The starting design is a nanobody set against a largely helical face of its target, a Gcp-like domain-containing protein from Peptostreptococcaceae. Every structure and binding outcome here comes from computation rather than experiment.

Target sequence: MNILAIDTSSSSMSVCVMSEGVIKGEINLNNGLVHSTTLMPCIEDLFKVINFDKKTLDMIAVCVGPGSFTGIRIGVATANAMSMAFNIPVVSVITLDALAMNFLYFDGIIISTVDAQRDNFYVGVYKSDGNRVVPVRENEIMSDEELTEYILSLKDKVILSGDAVESVNVNGCIFPNTANNFIRTSNVAVIGEIIGAKDKNFANPVYMRKSQAEIVYEQKHKDIE

Starting nanobody: QVQLVETGGGLVQAGGSLRLSCAASGNISGAIQLGWYRQAPGKQRELVAAIVDGAGPIYADSVQGRFTISRDNAKNAVYLQMNSLTPEDTAVYFCNALLIDEEDPERDVDYWGQGTQVTVSS

A model of the two together, with the target as the first chain:
Amino acid sequence: MNILAIDTSSSSMSVCVMSEGVIKGEINLNNGLVHSTTLMPCIEDLFKVINFDKKTLDMIAVCVGPGSFTGIRIGVATANAMSMAFNIPVVSVITLDALAMNFLYFDGIIISTVDAQRDNFYVGVYKSDGNRVVPVRENEIMSDEELTEYILSLKDKVILSGDAVESVNVNGCIFPNTANNFIRTSNVAVIGEIIGAKDKNFANPVYMRKSQAEIVYEQKHKDIE
Amino acid sequence: QVQLVETGGGLVQAGGSLRLSCAASGNISGAIQLGWYRQAPGKQRELVAAIVDGAGPIYADSVQGRFTISRDNAKNAVYLQMNSLTPEDTAVYFCNALLIDEEDPERDVDYWGQGTQVTVSS
């Protein structure tokens, strides 16, 4: 099975081709490309470098968030357009799950974080069973203070990954090195293969945060009935 | 509210060229995706080409190398340059814009034009 995996849901961009369970190539860029560089040229360059025939694609796996609204929209729209153009299915992958997969062999609590602006983070909390990361609670938004208090409440060993490592400093918490602290589309491809695509299924964005305009609208129209 | 109007369709001989234009009544500069779709008689509507903001153009395999999608934000327009046309390209061509819903920013809304007929004679 030939899988193209895409992530633009955070501050970086990643694309990967997996063929028959082998990672053929992966490009990871963290230089602002989500805001200024087109995703398709990066995909085309990857296909060229690994000598991959795009006509042999079977599936696209894409991170759907939570994360950057603009980044999610770019990745999802690209995946769905390619799905229609090549007549292949799309599998939605939760962004926090993909980051947590970097720590599959960690014996303890795995916490994935993605910047949610205004000193808040999208937070996922997992344990590994050796094959998958398994959520131990629902994904939610936490401030850096709330996340700190949550980590201190845990008796297990904790690894904290993602964007919160820059601002959350908890004694006894384990932090990954730089090489293991970003979303890899090689993991997106693996998760996507495990989930498996259904016929004519398209990706839909996951937004957990209400926009400022939405918050204002709801406050203005509170108790309208 | 966005209205899309396609122009530039018509009758052309095989091997010829056409340029389709799509004018928008509302601002499409913030669109997530701008695209061209086509529907031949008795067939389902299919994607021809798309521009995703922040990602480069995507083409259906059947038109790759022959068609070029472009946009002009100053004119609030999208174009499809069609070269080396064949009778299999005969269809109604529709302009599409995918925009963020103004009332619910967690939703996307597709806008469609009414279509323009392209007929390629042998």
């Amino acid at each position: 099975m030939n899988i193209l995996a895409i992530d633009t849901s955070s501050s970086s961009m990643s694309v990967c081709v997996m063929s028959e369970g082998v990672i053929k190539g992966e490009i990871n860029l963290n230089n602002g490309l989500v805001h200024s560089t087109t995703l398709m040229p990066c995909i085309e360059d990857l296909f060229k470098v690994i000598n991959f025939d795009k006509k042999t694609l079977d599936m696209i796996a894409v991170c759907v968030g939570p994360g950057s609204f603009t980044g999610i929209r770019i990745g999802v729209a690209t995946a769905n357009a390619m799905s229609m153009a090549f007549n292949i299915p799309v599998v939605s992958v939760i962004t926090l799950d993909a980051l947590a997969m970097n720590f599959l062999y960690f014996d303890g609590i795995i916490i994935s974080t993605v910047d949610a602006q205004r000193d808040n983070f999208y937070v996922g909390v997992y344990k590994s069973d050796g094959n998958r990361v398994v959520p131990v609670r629902e994904n939610e938004i936490m401030s850096d203070e709330e996340l700190t208090e949550y980590i201190l409440s845990l008796k297990d060993k904790v690894i904290l990954s993602g964007d919160a490592v820059e601002s959350v400093n908890v004694n006894g918490c384990i932090f990954p090195n730089t090489a293991n602290n970003f979303i890899r589309t090689s993991n997106v491809a693996v998760i996507g293969e495990i989930i498996g695509a259904k016929d004519k299924n398209f990706a839909n964005p996951v937004y957990m945060r209400k926009s400022q305009a939405e918050i204002v609208y709801e406050q203005k129209h509170k108790d309208i009935e | 509210q966005v209205q899309l109007v396609e122009t530039g369709g018509g009758l052309v001989q095989a091997g010829g060229s056409l340029r389709l234009s799509c004018a928008a009544s509302g601002n499409i500069s913030g669109a997530i995706q701008l695209g061209w779709y086509r529907q031949a008689p008795g067939k389902q509507r299919e994607l021809v080409a798309a521009i995703v903001d922040g990602a480069g153009p995507i083409y259906a395999d059947s038109v790759q190398g022959r068609f070029t999608i472009s946009r002009d934000n100053a004119k609030n327009a999208v174009y499809l340059q069609m070269n080396s046309l064949t009778p299999e390209d005969t269809a109604v061509y529709f302009c599409n814009a995918l925009l963020i819903d103004e009332e619910d920013p967690e939703r996307d809304v597709d806008y469609w034009g009414q279509g323009t007929q392209v007929t390629v004679s042998s």

Numbering runs sequentially along each chain, with no antibody scheme. In the binder's CDR2, Ile58 rests on target Met40, Thr78, Ala81 and Met82, Val52 on target Ala77, and Ala55 on target Leu39. Framework residues Tyr37 and Leu47 cover the area around target Met84, while Asp61 pairs with target Lys55. Ile32 of CDR1 and Ile100 of CDR3 lie against target Arg73, and binder Asp104 and Glu106 sit near the like charge of target Glu214.

The first candidate combines Q33L and P105D. In summary, the prediction is a large improvement. Leu33, like the glutamine, only grazes target Ala77 and Ala81. Asp105 keeps proline's backbone hydrogen bond to target Arg73 and trades packing on Glu214 for a salt bridge with Arg209. Binder Asp108 gains a salt bridge with target Arg73 and a hydrogen bond to Tyr207, and the like-charge contacts with Glu214 disappear. Better charge matching may contribute, but neither mutation is tested alone. Both carry forward in the current lead.

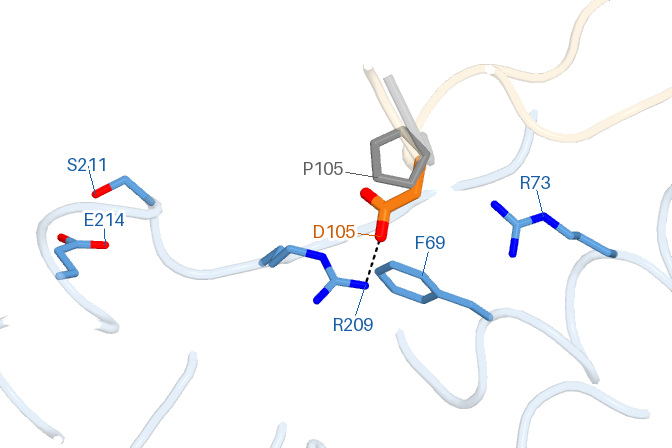
P105D near target Arg73, Arg209 and Glu214, with the old side chain gray, the new one orange and target residues blue. The close-ups each come from a single predicted structure, whose polar contacts are dashed; the text follows the consensus of the predictions, so the two can differ.

With G54P, the binder is predicted to be looser than the current lead. Gly54 makes a backbone hydrogen bond with target Thr37, whereas proline presses against target Ser36, Thr37 and Ile74. Proline has no amide hydrogen and restricts the backbone, so its packing probably fails to repay the lost bond. Glycine stays.

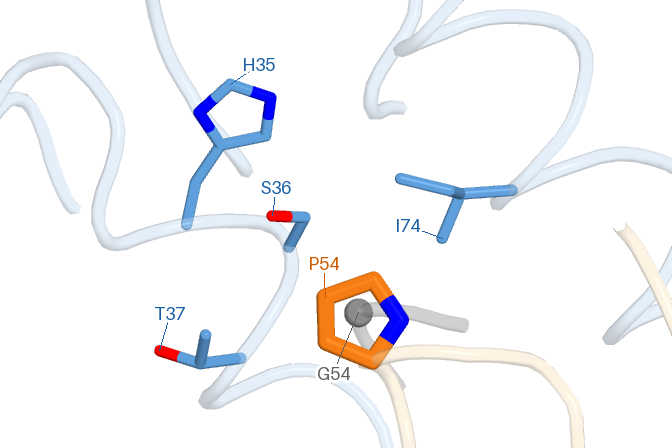
G54P beside target His35, Ser36, Thr37 and Ile74.

P57T on this target is a probable improvement in the model. Both proline and threonine merely brush target Met40, so the contacts do not explain the gain. Thr57 joins Leu33 and Asp105 in the current lead.

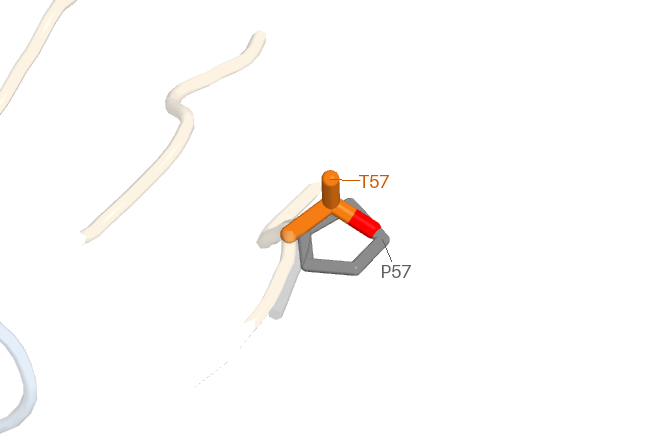
P57T, with no target residue close enough to be drawn.

For V52Q with I100T, the computed verdict is a large setback. Gln52 exchanges valine's contact with target Ala77 for packing on Met40 and a hydrogen bond to Thr78, while Thr100 scarcely reaches target Arg73. Binder Ala55 loses its hold on target Leu39 and Met40, and the Asp105 salt bridge goes. Either polar replacement could be disturbing a nonpolar fit, and neither is kept.

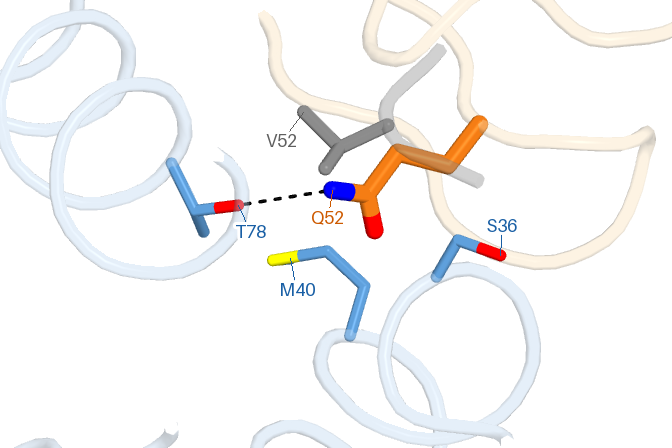
V52Q near target Ser36, Met40 and Thr78, with the old binder laid onto the new pose.

Combining D53I and D105P leaves predicted binding on par with the current lead. Binder residue 53 hardly meets target Ile74 in either form. Restoring Pro105 removes the salt bridge to target Arg209 but preserves the backbone bond to Arg73. That bridge may therefore be dispensable, unless Ile53 compensates. The current lead is unchanged.

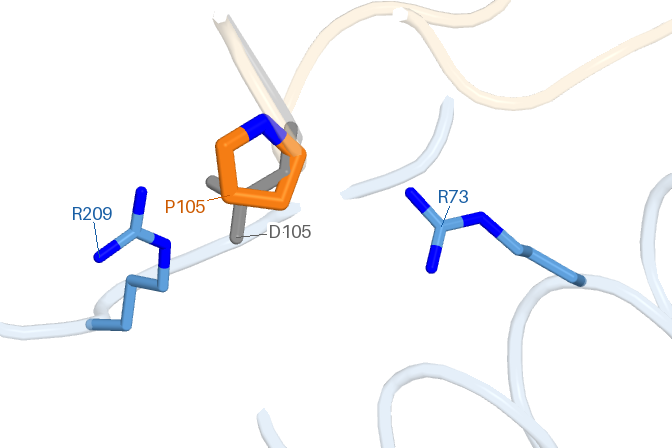
D105P beside target Arg73 and Arg209.

I58F with Y59T is modelled as a severe impairment. Phe58 meets the same target residues as isoleucine, while Thr59 gives up tyrosine's faint contact with target Ala85 and Phe86. The phenyl ring may fit poorly, or Tyr59 may support the binder's own structure. The pair cannot separate these ideas, and it is dropped.

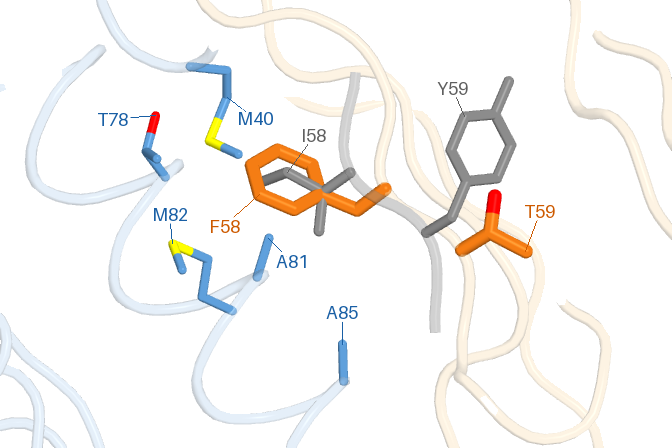
I58F and Y59T near target Met40, Thr78, Ala81, Met82 and Ala85.

D108Y amounts to a predicted setback. Tyrosine keeps the hydrogen bond to target Tyr207 and lies against Arg73 and Pro205, but cannot form aspartate's salt bridge with that arginine. Charge seems to be worth more than added surface here, and Asp108 stays.

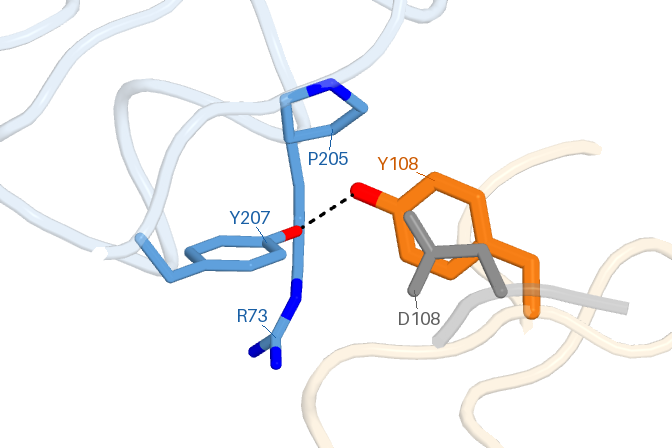
D108Y among target Arg73, Pro205 and Tyr207.

The I100V candidate is expected to bind about as well as the current lead. Valine leans on target Arg73 just as isoleucine does, suggesting that a shorter nonpolar, beta-branched side chain suffices. Ile100 is retained.

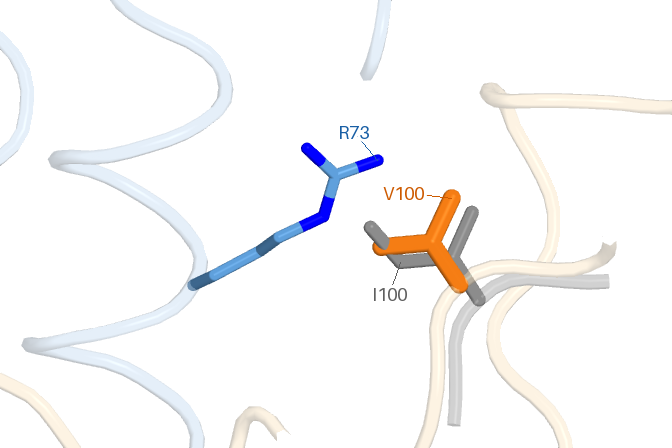
I100V beside target Arg73.

I100L is a probable impairment in the model. Leucine still contacts target Arg73, but binder Asp108 loses its hydrogen bond to target Tyr207. Moving the branch point outward may shift the loop, something valine's isoleucine-like branching would avoid. Leucine is set aside.

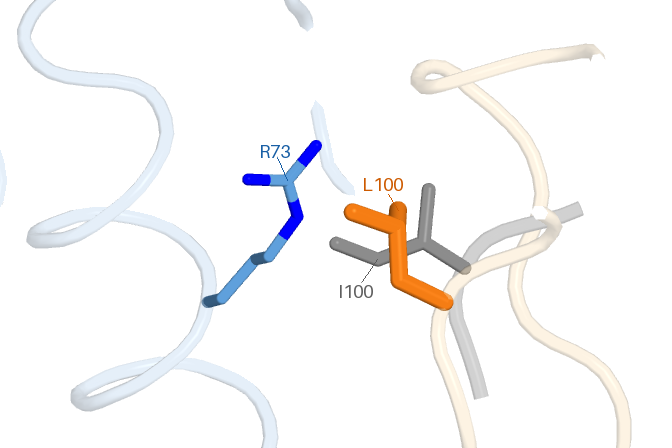
I100L beside target Arg73.

For A55Y, the prediction is a large setback. Ala55 nestles against target Leu39 and shares a backbone hydrogen bond with Met40. The tyrosine candidate cannot be placed reliably on the target, so its contacts are unknown, although crowding by the ring is a reasonable guess. Alanine remains.

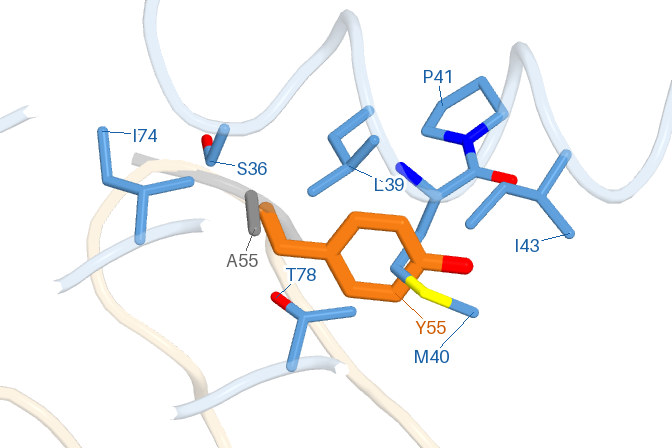
A55Y laid onto the earlier design's pose, near target Leu39, Met40, Ile74 and Thr78.

With I32T and I58V, predicted binding is far looser than for the current lead. Thr32 maintains the contact with target Arg73, while the shorter Val58 no longer reaches target Thr78. Binder Val52 picks up Thr78 and binder Gln64 bonds to target Lys54, but CDR3 loses its salt bridge to target Arg209 and hydrogen bond to Tyr207. Small changes can apparently spread across an interface. Either mutation could be responsible, and both are discarded.

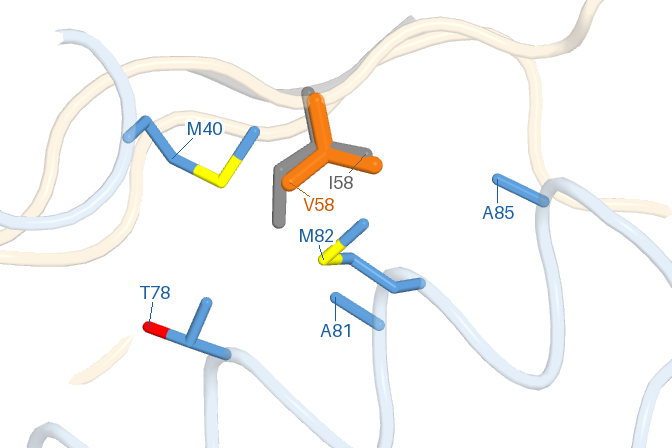
I58V near target Met40, Thr78, Ala81 and Met82.

I100Q on this target is computed to be a major impairment. Glutamine preserves the contact with target Arg73, yet binder Asp108 again loses its bond to target Tyr207. Leucine loses that bond at less cost, so glutamine's polarity or flexibility may add a penalty. Ile100 stays.

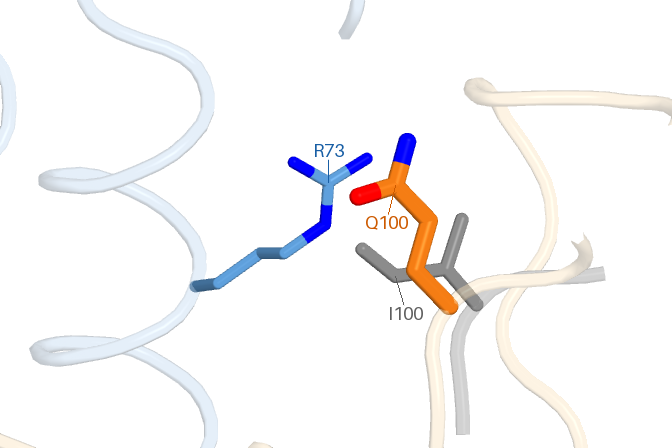
I100Q beside target Arg73.

L33A and G56N add up to a large predicted setback. Ala33 loses leucine's glancing contact with target Ala81. Where Gly56 only skims target Ser36 and Met40, asparagine packs against both and hydrogen-bonds to their backbones. Binder Val52 and Asp53 also gain packing, but Ala55 loses its contacts with target Leu39 and Met40. New contacts may thus displace more useful ones, though the effect of L33A cannot be separated. Neither mutation is kept.

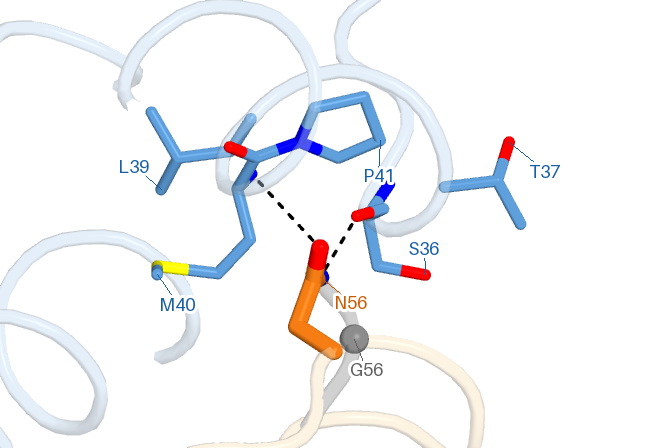
G56N near target Ser36, Thr37, Leu39 and Met40.

With I58Y and Y59I, the binder is expected to be far looser than the current lead. Ile58 normally occupies the patch around target Met40 and Met82, with Tyr59 at the edge of target Ala85 and Phe86. No dependable pose emerges for the new pair, so contacts cannot explain the result. The current lead stands.

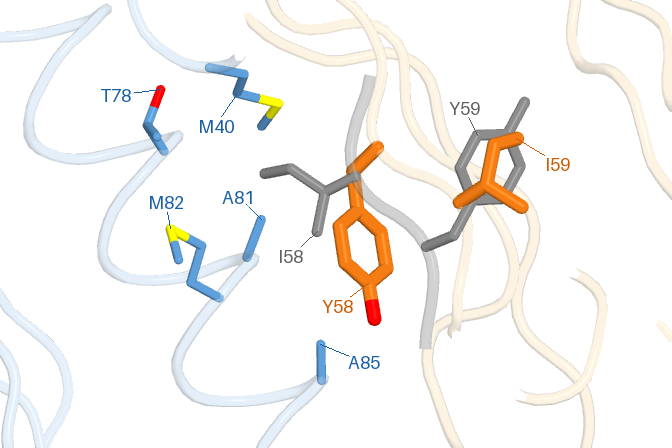
I58Y and Y59I with target Met40, Thr78, Ala81, Met82 and Ala85.

V52L is modelled as a severe impairment. Leucine keeps valine's contact with target Ala77 and adds Thr78, but binder Ile58 loses Thr78 and binder Ala55 loses target Leu39. The longer side chain probably pushes its neighbours out of place, and it is not adopted.

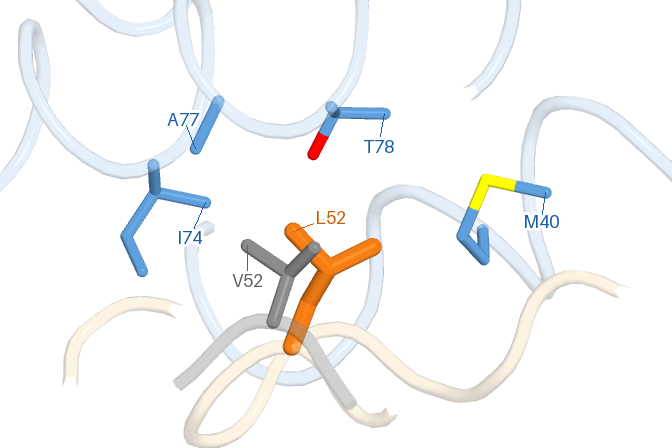
V52L near target Met40, Ile74, Ala77 and Thr78.

The best design overall carries Q33L, P57T and P105D. It is predicted to bind far better than the starting design, with a confidently modelled interface.

Final nanobody: QVQLVETGGGLVQAGGSLRLSCAASGNISGAILLGWYRQAPGKQRELVAAIVDGAGTIYADSVQGRFTISRDNAKNAVYLQMNSLTPEDTAVYFCNALLIDEEDDERDVDYWGQGTQVTVSS

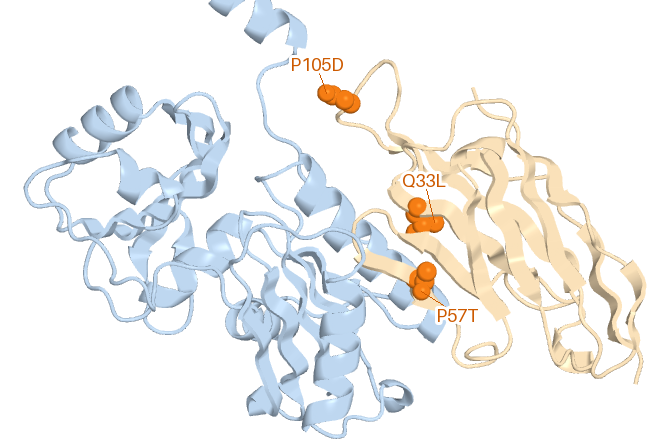
The final complex, with the target pale blue, the binder pale orange and the side chains changed by Q33L, P57T and P105D as orange spheres.

Against this target, the predictions favor a compact CDR2 with closely fitted nonpolar side chains. Binder Val52 and Ile58 cover the helical patch of target Met40, Ala77, Thr78, Ala81 and Met82, while the small binder residues Gly54 and Ala55 allow backbone pairing with the target. Framework Tyr37, Leu47 and Asp61 extend the interface but remain untested. Around target Arg73, the predictions favor a nonpolar, beta-branched residue at binder position 100, alongside Ile32, and an acidic one at 108. Binder Leu33 and Asp105 are favored as a pair, and Thr57 for reasons the contacts leave open. The changes to avoid, on these predictions, are proline at binder position 54, extra bulk at 52 or 55, leucine or glutamine at 100, and trading the charge at 108 for a ring. Replacing Ile58 also looks risky, although that evidence comes only from paired mutations.